# Editing a minibinder against excisionase

A lone phenylalanine sits in a loop of the binding site on Rhizobium excisionase, beside an exposed strand flanked by helices. The structures described here are computed, and every gain or loss in binding is a prediction, not a measurement.

Target: MTSHVLQFTELSYRDRKAVAPMPKLAEGDHLELRIHREGGQLQTLSLPASALAPVEALLDHLLRGERVAVLTEDQELSPTDVSTILGISRPLVVLRMDRGDLPFRYVGKHRRAKLKDVLALKAKLDARQKSLNALADDTEDLIVNHGL

Starting binder: ESFSELLRRRIRALRRLARRRGKKSVSLEFRFGGRSYSAFYNAKTNLFFIFDTDSGRFFLAFQLN

Modelled complex:
């Protein structure tokens, strides 16, 4: 029942209203978190450069009122979640699990797959579609460089 | 161009592409700051997913407006 369902977070209108828009970050910028403790102390945490892009994306989309989920490769997903990610029907997800195309385990009566395995399957399906598109000459406005 | 600007531009392009071509799912790959990313959009659920393909460990999903 409480299988791993995508867990989304959103900010209330009040919270978004209280925060200025996310400023544009340049590639060389540095971010610091400033924590004002209940006792009046100030704590500062410098973020590593690798954290800039994900933090910027997370905050930008939250402040725009979108629902955001942060996932790890070990996140377990139900067939319904997998259907959402792969863009195929839930019955077809179950079929691919039962065929061995998508590794899964049971938790009670419920199937669970790890995000890393779902993304590996997605990559295989996308690569096949790219090859089919290239052969059909459909790639001109699509995936890699849309600005031609 | 900031990462957020690039990402918003890619989201708009994928949404327009899905609408024009009637596709339910579209994807792209891109580079930013020396790192590789893979992104896909599901038009049925209006969800956008992005992950860092170099590390394979960072994943975000956005329920778009």
């Amino acid at each position: 029942m409480t299988s791993h369902v995508l867990q989304f977070t959103e900010l209330s209108y009040r919270d978004r209203k209280a925060v200025a828009p996310m400023p544009k970050l340049a590639e060389g910028d540095h971010l610091e978190l400033r924590i004002h403790r209940e006792g009046g102390q100030l704590q500062t945490l410098s973020l590593p450069a690798s954290a800039l892009a994900p933090v910027e994306a997370l905050l930008d989309h939250l402040l725009r009122g979108e629902r955001v989920a942060v996932l790890t490769e070990d996140q377990e997903l139900s067939p319904t979640d997998v259907s959402t990610i792969l863009g195929i029907s839930r019955p077809l997800v179950v079929l691919r699990m039962d065929r061995g195309d998508l590794p899964f385990r049971y938790v009670g009566k419920h199937r669970r797959a790890k995000l890393k395995d779902v993304l590996a399957l997605k990559a295989k399906l996308d690569a096949r579609q790219k090859s089919l598109n290239a052969l059909a000459d459909d790639t001109e406005d699509l995936i890699v460089n849309h600005g031609l | 161009e900031s990462f957020s600007e690039l990402l918003r531009r890619r989201i708009r392009a994928l949404r327009r592409l899905a609408r024009r071509r009637g596709k339910k799912s579209v994807s792209l790959e891109f580079r930013f700051g020396g790192r590789s990313y893979s992104a896909f959009y599901n038009a049925k659920t209006n969800l956008f997913f992005i992950f860092d393909t170099d590390s394979g460990r960072f994943f975000l999903a956005f329920q778009l407006n």

The 65-residue binder pairs its fourth strand with that target strand, near target Phe8, while its helix and sheet meet the neighbouring helices. Each trial edits the best binder so far, called the reference.

Trial 1. Ile11→Asn + Phe59→Val severely compromises predicted affinity. In the reference, binder Ile11 grazes target His61 from the helix, while binder Phe59, on the fourth strand, pairs with target Leu71 and reaches Leu115 and Leu119. The variant has no reliable placement, so its contacts cannot explain the loss.

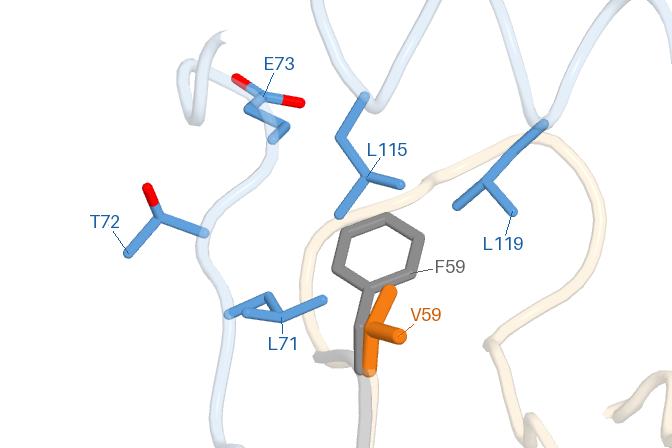
Phe59→Val, with the old side chain gray, the new one orange, and target residues including Leu71, Leu115 and Leu119 blue. The close-ups each come from a single predicted structure, whose polar contacts are dashed; only those that persist from model to model count as bonds in the text.

Trial 2. The sequence containing Arg10→Tyr + Phe40→Asp is predicted to bind about as tightly as the reference, which stays. On the second strand, Asp40 trades nonpolar contact with target Ile85 and Leu119 for a salt bridge to Lys122, near the like-charged Asp126. Binder Tyr10 reaches target Val144. Gains and losses may cancel.

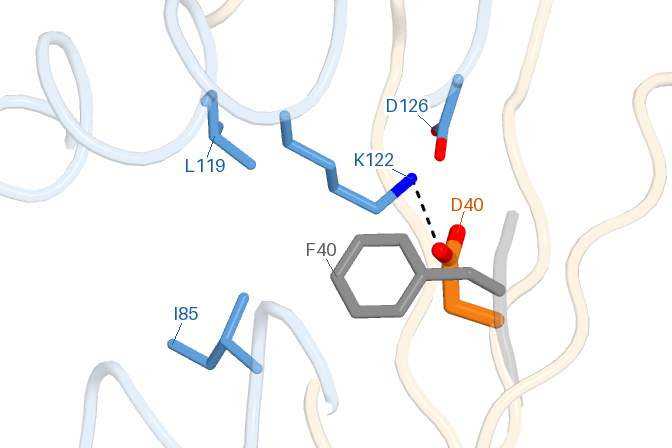
Phe40→Asp with target Ile85, Leu119, Lys122 and Asp126.

Trial 3. Leu28→Val + Phe59→Ala seems to help modelled binding, and both edits carry forward. Ala59 gives up the ring's packing but keeps the backbone hydrogen bond to target Leu71, and binder Arg57 gains one to target Glu73. A smaller side chain may let the strands pair further, though first-strand Val28 also adds contact with target Leu142.

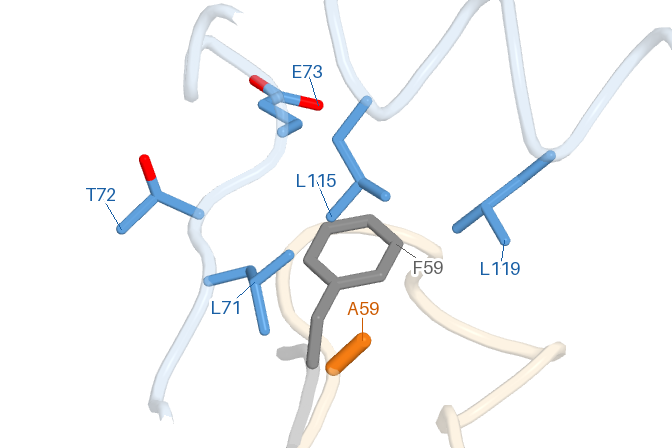
Phe59→Ala with target Leu71, Glu73 and Leu119.

Trial 4. In this model, Phe3→Ile + Ser4→Tyr + Ala61→Phe leaves the binder far worse at binding, with no dependable pose. In the reference helix, Phe3 rests on target Ala53 and Ala57, and Ser4 hydrogen-bonds to target Glu56. Fourth-strand Ala61 meets target Phe8. Either new ring could crowd the interface.

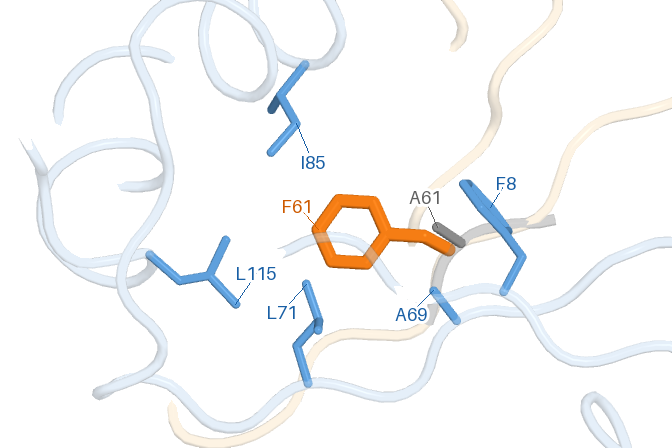
Ala61→Phe with target Phe8, Ala69 and Leu71.

Trial 5. Leu17→Glu + Phe32→Tyr + Phe40→Trp boosts predicted affinity and gives a new reference. Trp40 keeps contact with target Ile85 and Lys122, reaches Leu119 and hydrogen-bonds to the Ile85 backbone. Its indole offers a donor that phenylalanine lacks. Binder Glu17 and Tyr32 make no lasting target contact, so tryptophan is a plausible, though unproven, cause.

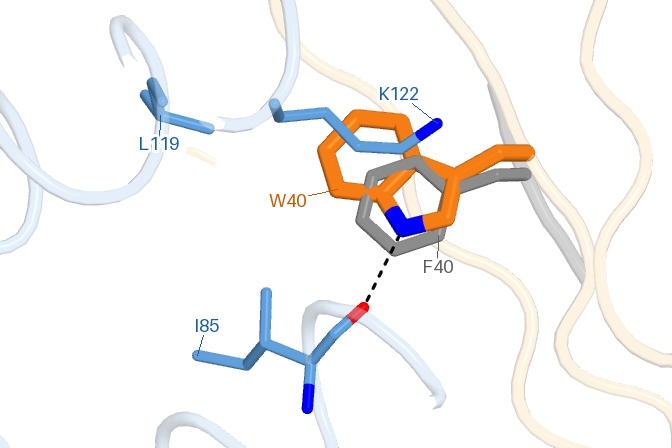
Phe40→Trp with target Ile85, Leu119 and Lys122.

Trial 6. The sequence containing Glu5→Arg + Ile11→Pro + Phe58→Leu is expected to bind far more loosely, and cannot be placed with confidence. Binder Glu5 normally meets target Lys24, and binder Phe58 covers target Pro54. Arginine may repel that lysine, while proline probably disrupts the binder's helix.

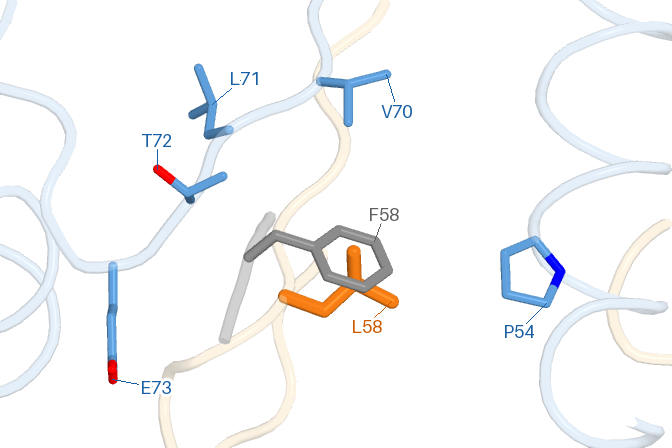
Phe58→Leu with target Pro54 and Val70.

Trial 7. Gly56→Asn + Phe62→Met + Leu64→Tyr seems to hurt computed binding badly. On the fourth strand, Met62 keeps target His61 and Val68 but loses Ala57. In the binder's loops, Asn56 only brushes the target, while Tyr64 hydrogen-bonds to target His61. Binder Trp40 loses its hydrogen bond, suggesting a disturbance across the sheet.

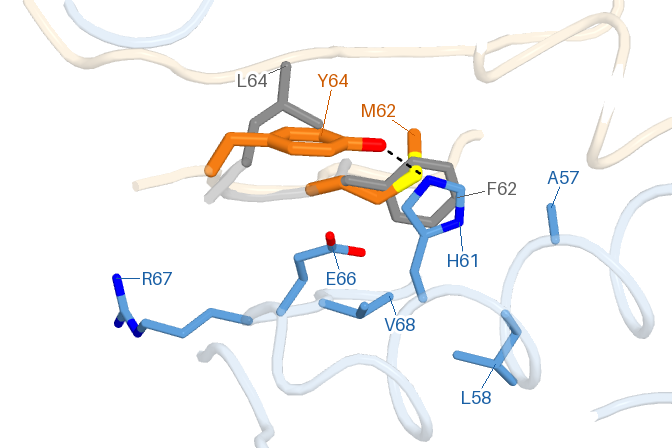
Phe62→Met + Leu64→Tyr with target Ala57, His61, Glu66 and Val68.

Trial 8. In this model, Trp40→Phe + Ala61→Phe makes a much poorer binder. Phe40 forfeits the hydrogen bond to target Ile85 and the contact with Leu119. Phe61 reaches beyond target Phe8 to Leu71 and Ile85, but those extra contacts may reflect crowding in a space suited to alanine.

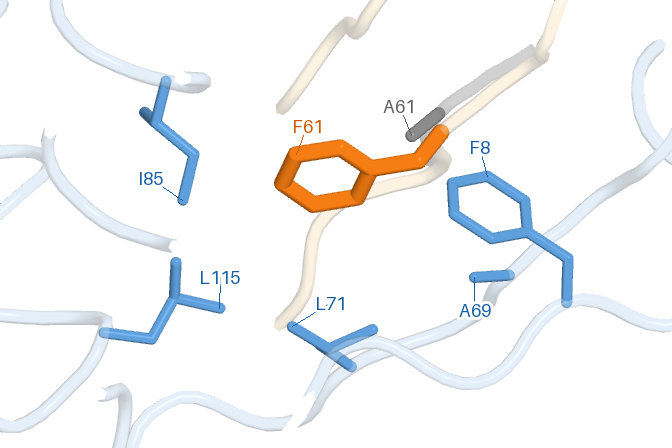
Ala61→Phe with target Phe8, Leu71 and Ile85.

Trial 9. Phe3→Val + Leu7→Asn + Phe62→Leu sharply reduces predicted affinity. Val3 loses target Ala53, Leu62 loses target Ala57, and Asn7, in the helix, hydrogen-bonds to target His61. The binder shifts, its Ser2 and Ser4 leaving target Glu56 for Asp60. The two rings may help hold the helix in register.

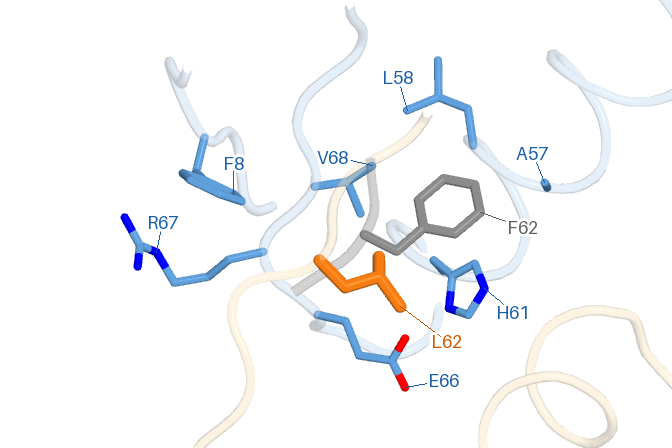
Phe62→Leu with target Ala57, His61 and Val68.

Trial 10. The sequence containing Phe3→Val + Arg8→Asn + Phe49→Leu is predicted to bind more loosely. In the helix, Val3 loses target Ala57, and neutral Asn8 exchanges a salt bridge with target Asp60 for a hydrogen bond to Arg64. Third-strand Leu49 keeps target Ile85 but loses Thr84. Each smaller side chain could contribute.

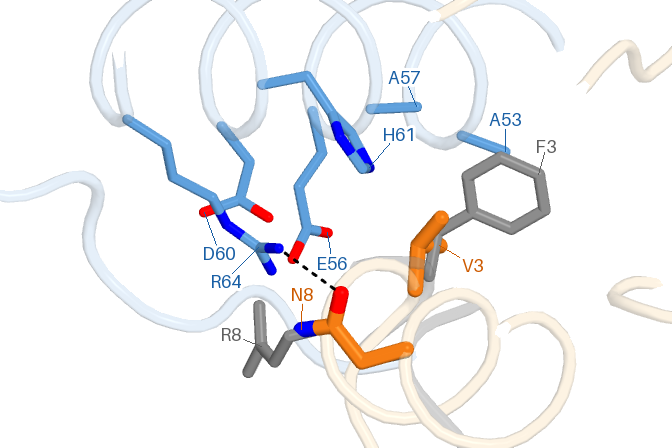
Phe3→Val + Arg8→Asn with target Ala53, Ala57, Asp60 and Arg64.

Trial 11. Trp40→Glu + Phe49→Leu seems to hurt modelled binding greatly. Glu40 forms a salt bridge with target Lys122 but abandons Ile85 and Leu119, while Leu49 again loses target Thr84. A charge pair apparently cannot make up for removing two aromatic side chains from this patch.

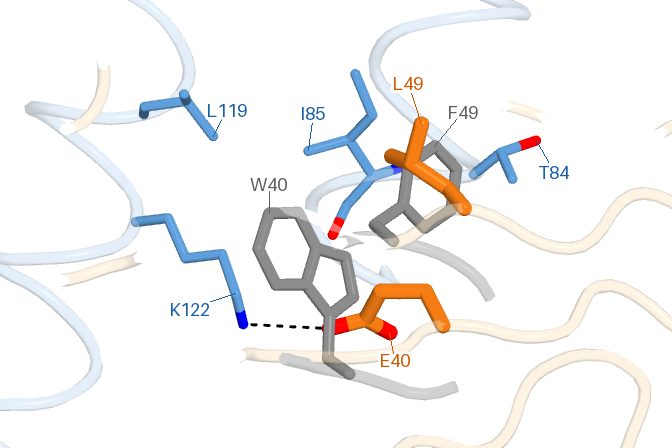
Trp40→Glu + Phe49→Leu with target Thr84, Ile85, Leu119 and Lys122.

Trial 12. In this model, Arg57→Asn + Phe62→Val leaves binding about level, and the reference stands. Loop residue Asn57 loses the backbone bond to target Glu73. Val62 keeps target His61 and Val68 and swaps Ala57 for Glu66, which also gains a salt bridge from binder Arg8. The ring at binder position 62 thus looks dispensable in this combination.

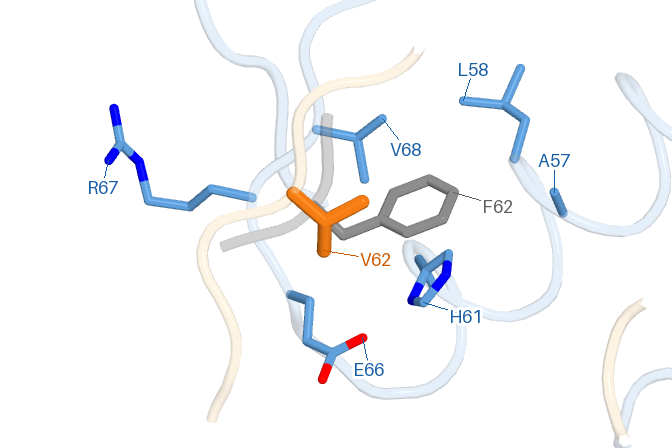
Phe62→Val with target Ala57, His61, Glu66 and Val68.

Trial 13. Arg8→Tyr + Ala61→Phe strongly compromises predicted affinity. Tyr8 cannot keep the salt bridge to target Asp60. Phe61 again reaches target Ile85, which loses both its hydrogen bond from binder Trp40 and its contact with binder Phe49. The added ring may be pushing these partners away.

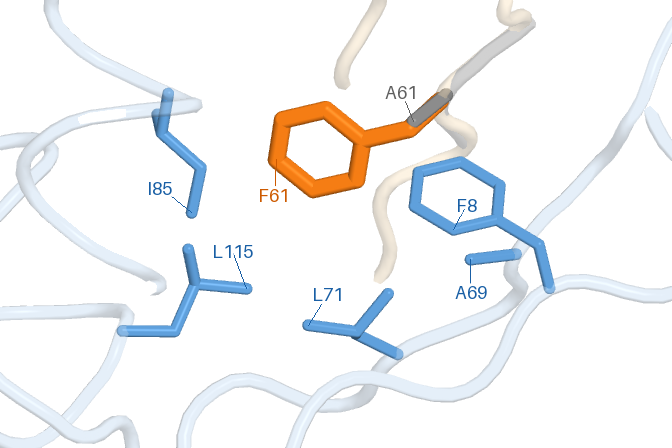
Ala61→Phe with target Phe8, Leu71 and Ile85.

Trial 14. The sequence containing Phe58→Gln + Leu60→Ala is expected to bind much more weakly. Both original fourth-strand residues cover target Pro54, and Leu60 also meets target Val70. Polar glutamine and short alanine merely skim the target strand, probably leaving this nonpolar patch uncovered.

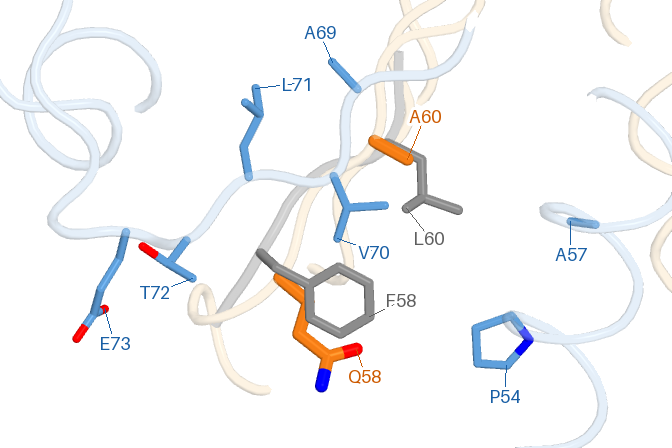
Phe58→Gln + Leu60→Ala with target Pro54 and Val70.

Trial 15. Asn42→Gln + Ala61→Val + Phe62→Asn seems very harmful to computed binding. Second-strand Gln42 adds a hydrogen bond to the backbone of target Ile85, and Val61 keeps alanine's contacts. Asn62 loses target Ala57 but bonds to His61 and Glu66. The contacts do not readily explain the drop, though burying polar groups or adding bulk may be costly.

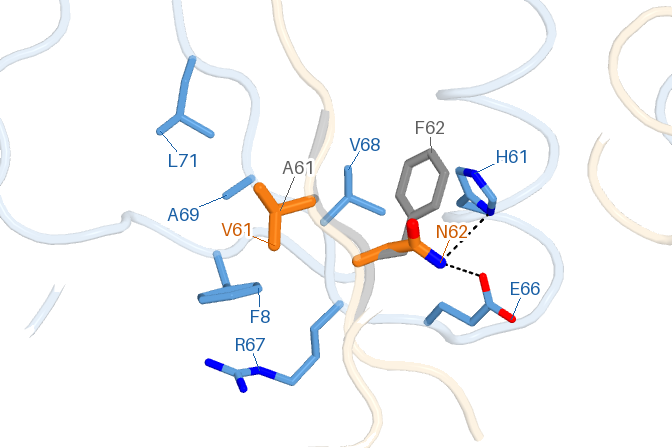
Phe62→Asn + Ala61→Val with target Phe8, His61, Glu66 and Val68.

Trial 16. In this model, Trp40→Phe + Leu60→Glu leaves the binder worse at binding. Tryptophan's hydrogen bond disappears, as does the backbone bond between binder Arg57 and target Glu73. Glu60 keeps target Pro54 but loses Val70, and its charge probably suits that nonpolar surface poorly.

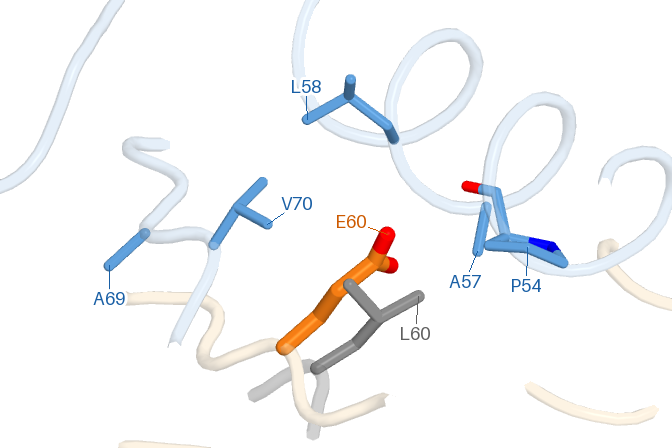
Leu60→Glu with target Pro54 and Val70.

Trial 17. Arg21→Glu + Ser38→His boosts predicted affinity, and both edits are kept. Where serine made no lasting contact, second-strand His38 lies against target Ala123 and hydrogen-bonds to Asp126. Helix residue Glu21 gives up only a glancing contact with target Asn133. Target Leu119 now meets binder Ala59 instead of Trp40, and binder Asn42 loses its bond to target Thr84. The wider interface may explain the gain, though neither edit is tested alone.

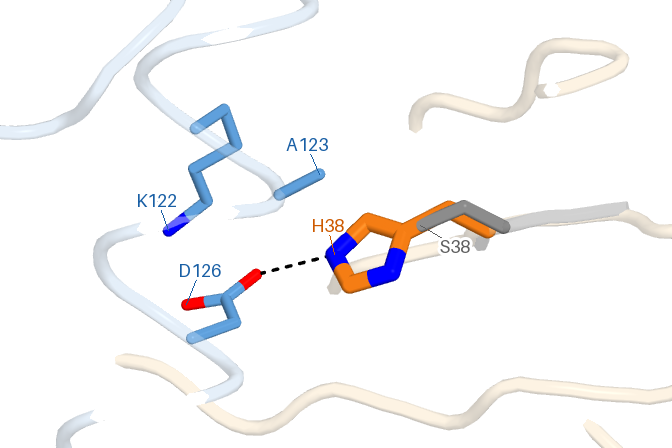
Ser38→His with target Lys122, Ala123 and Asp126.

The design from trial 17 is the best overall, with far better predicted binding than the start. It carries Leu17→Glu + Arg21→Glu + Leu28→Val + Phe32→Tyr + Ser38→His + Phe40→Trp + Phe59→Ala.

Final binder: ESFSELLRRRIRALRREARREGKKSVSVEFRYGGRSYHAWYNAKTNLFFIFDTDSGRFALAFQLN

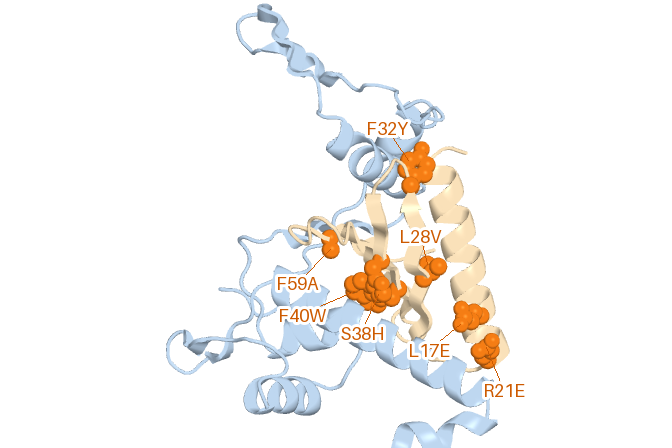
The final complex, with the target pale blue, the binder pale orange, and side chains that differ from the start as orange spheres.

The predictions favor a binder whose positions 57, 59, 61 and 63 pair backbone to backbone with target Glu73, Leu71, Ala69 and Arg67. Alanine suits binder positions 59 and 61, while Phe58 and Leu60 cover the nonpolar patch at target Pro54 and Val70. Binder position 62 works with phenylalanine or, in one combination, valine.

On one flank, the favored binder sets Trp40 and Phe49 against target Ile85, with His38 reaching target Asp126. On the other, its helix offers Phe3 to target Ala53 and Ala57, Ser4 to target Glu56, and Arg8 to target Asp60.

Since every trial combines edits, the cautions are inferences. The predictions argue against bulk at binder position 61, polar residues at 58, 60 or 62, proline or asparagine at 11, and removing the rings at 40 and 49 together.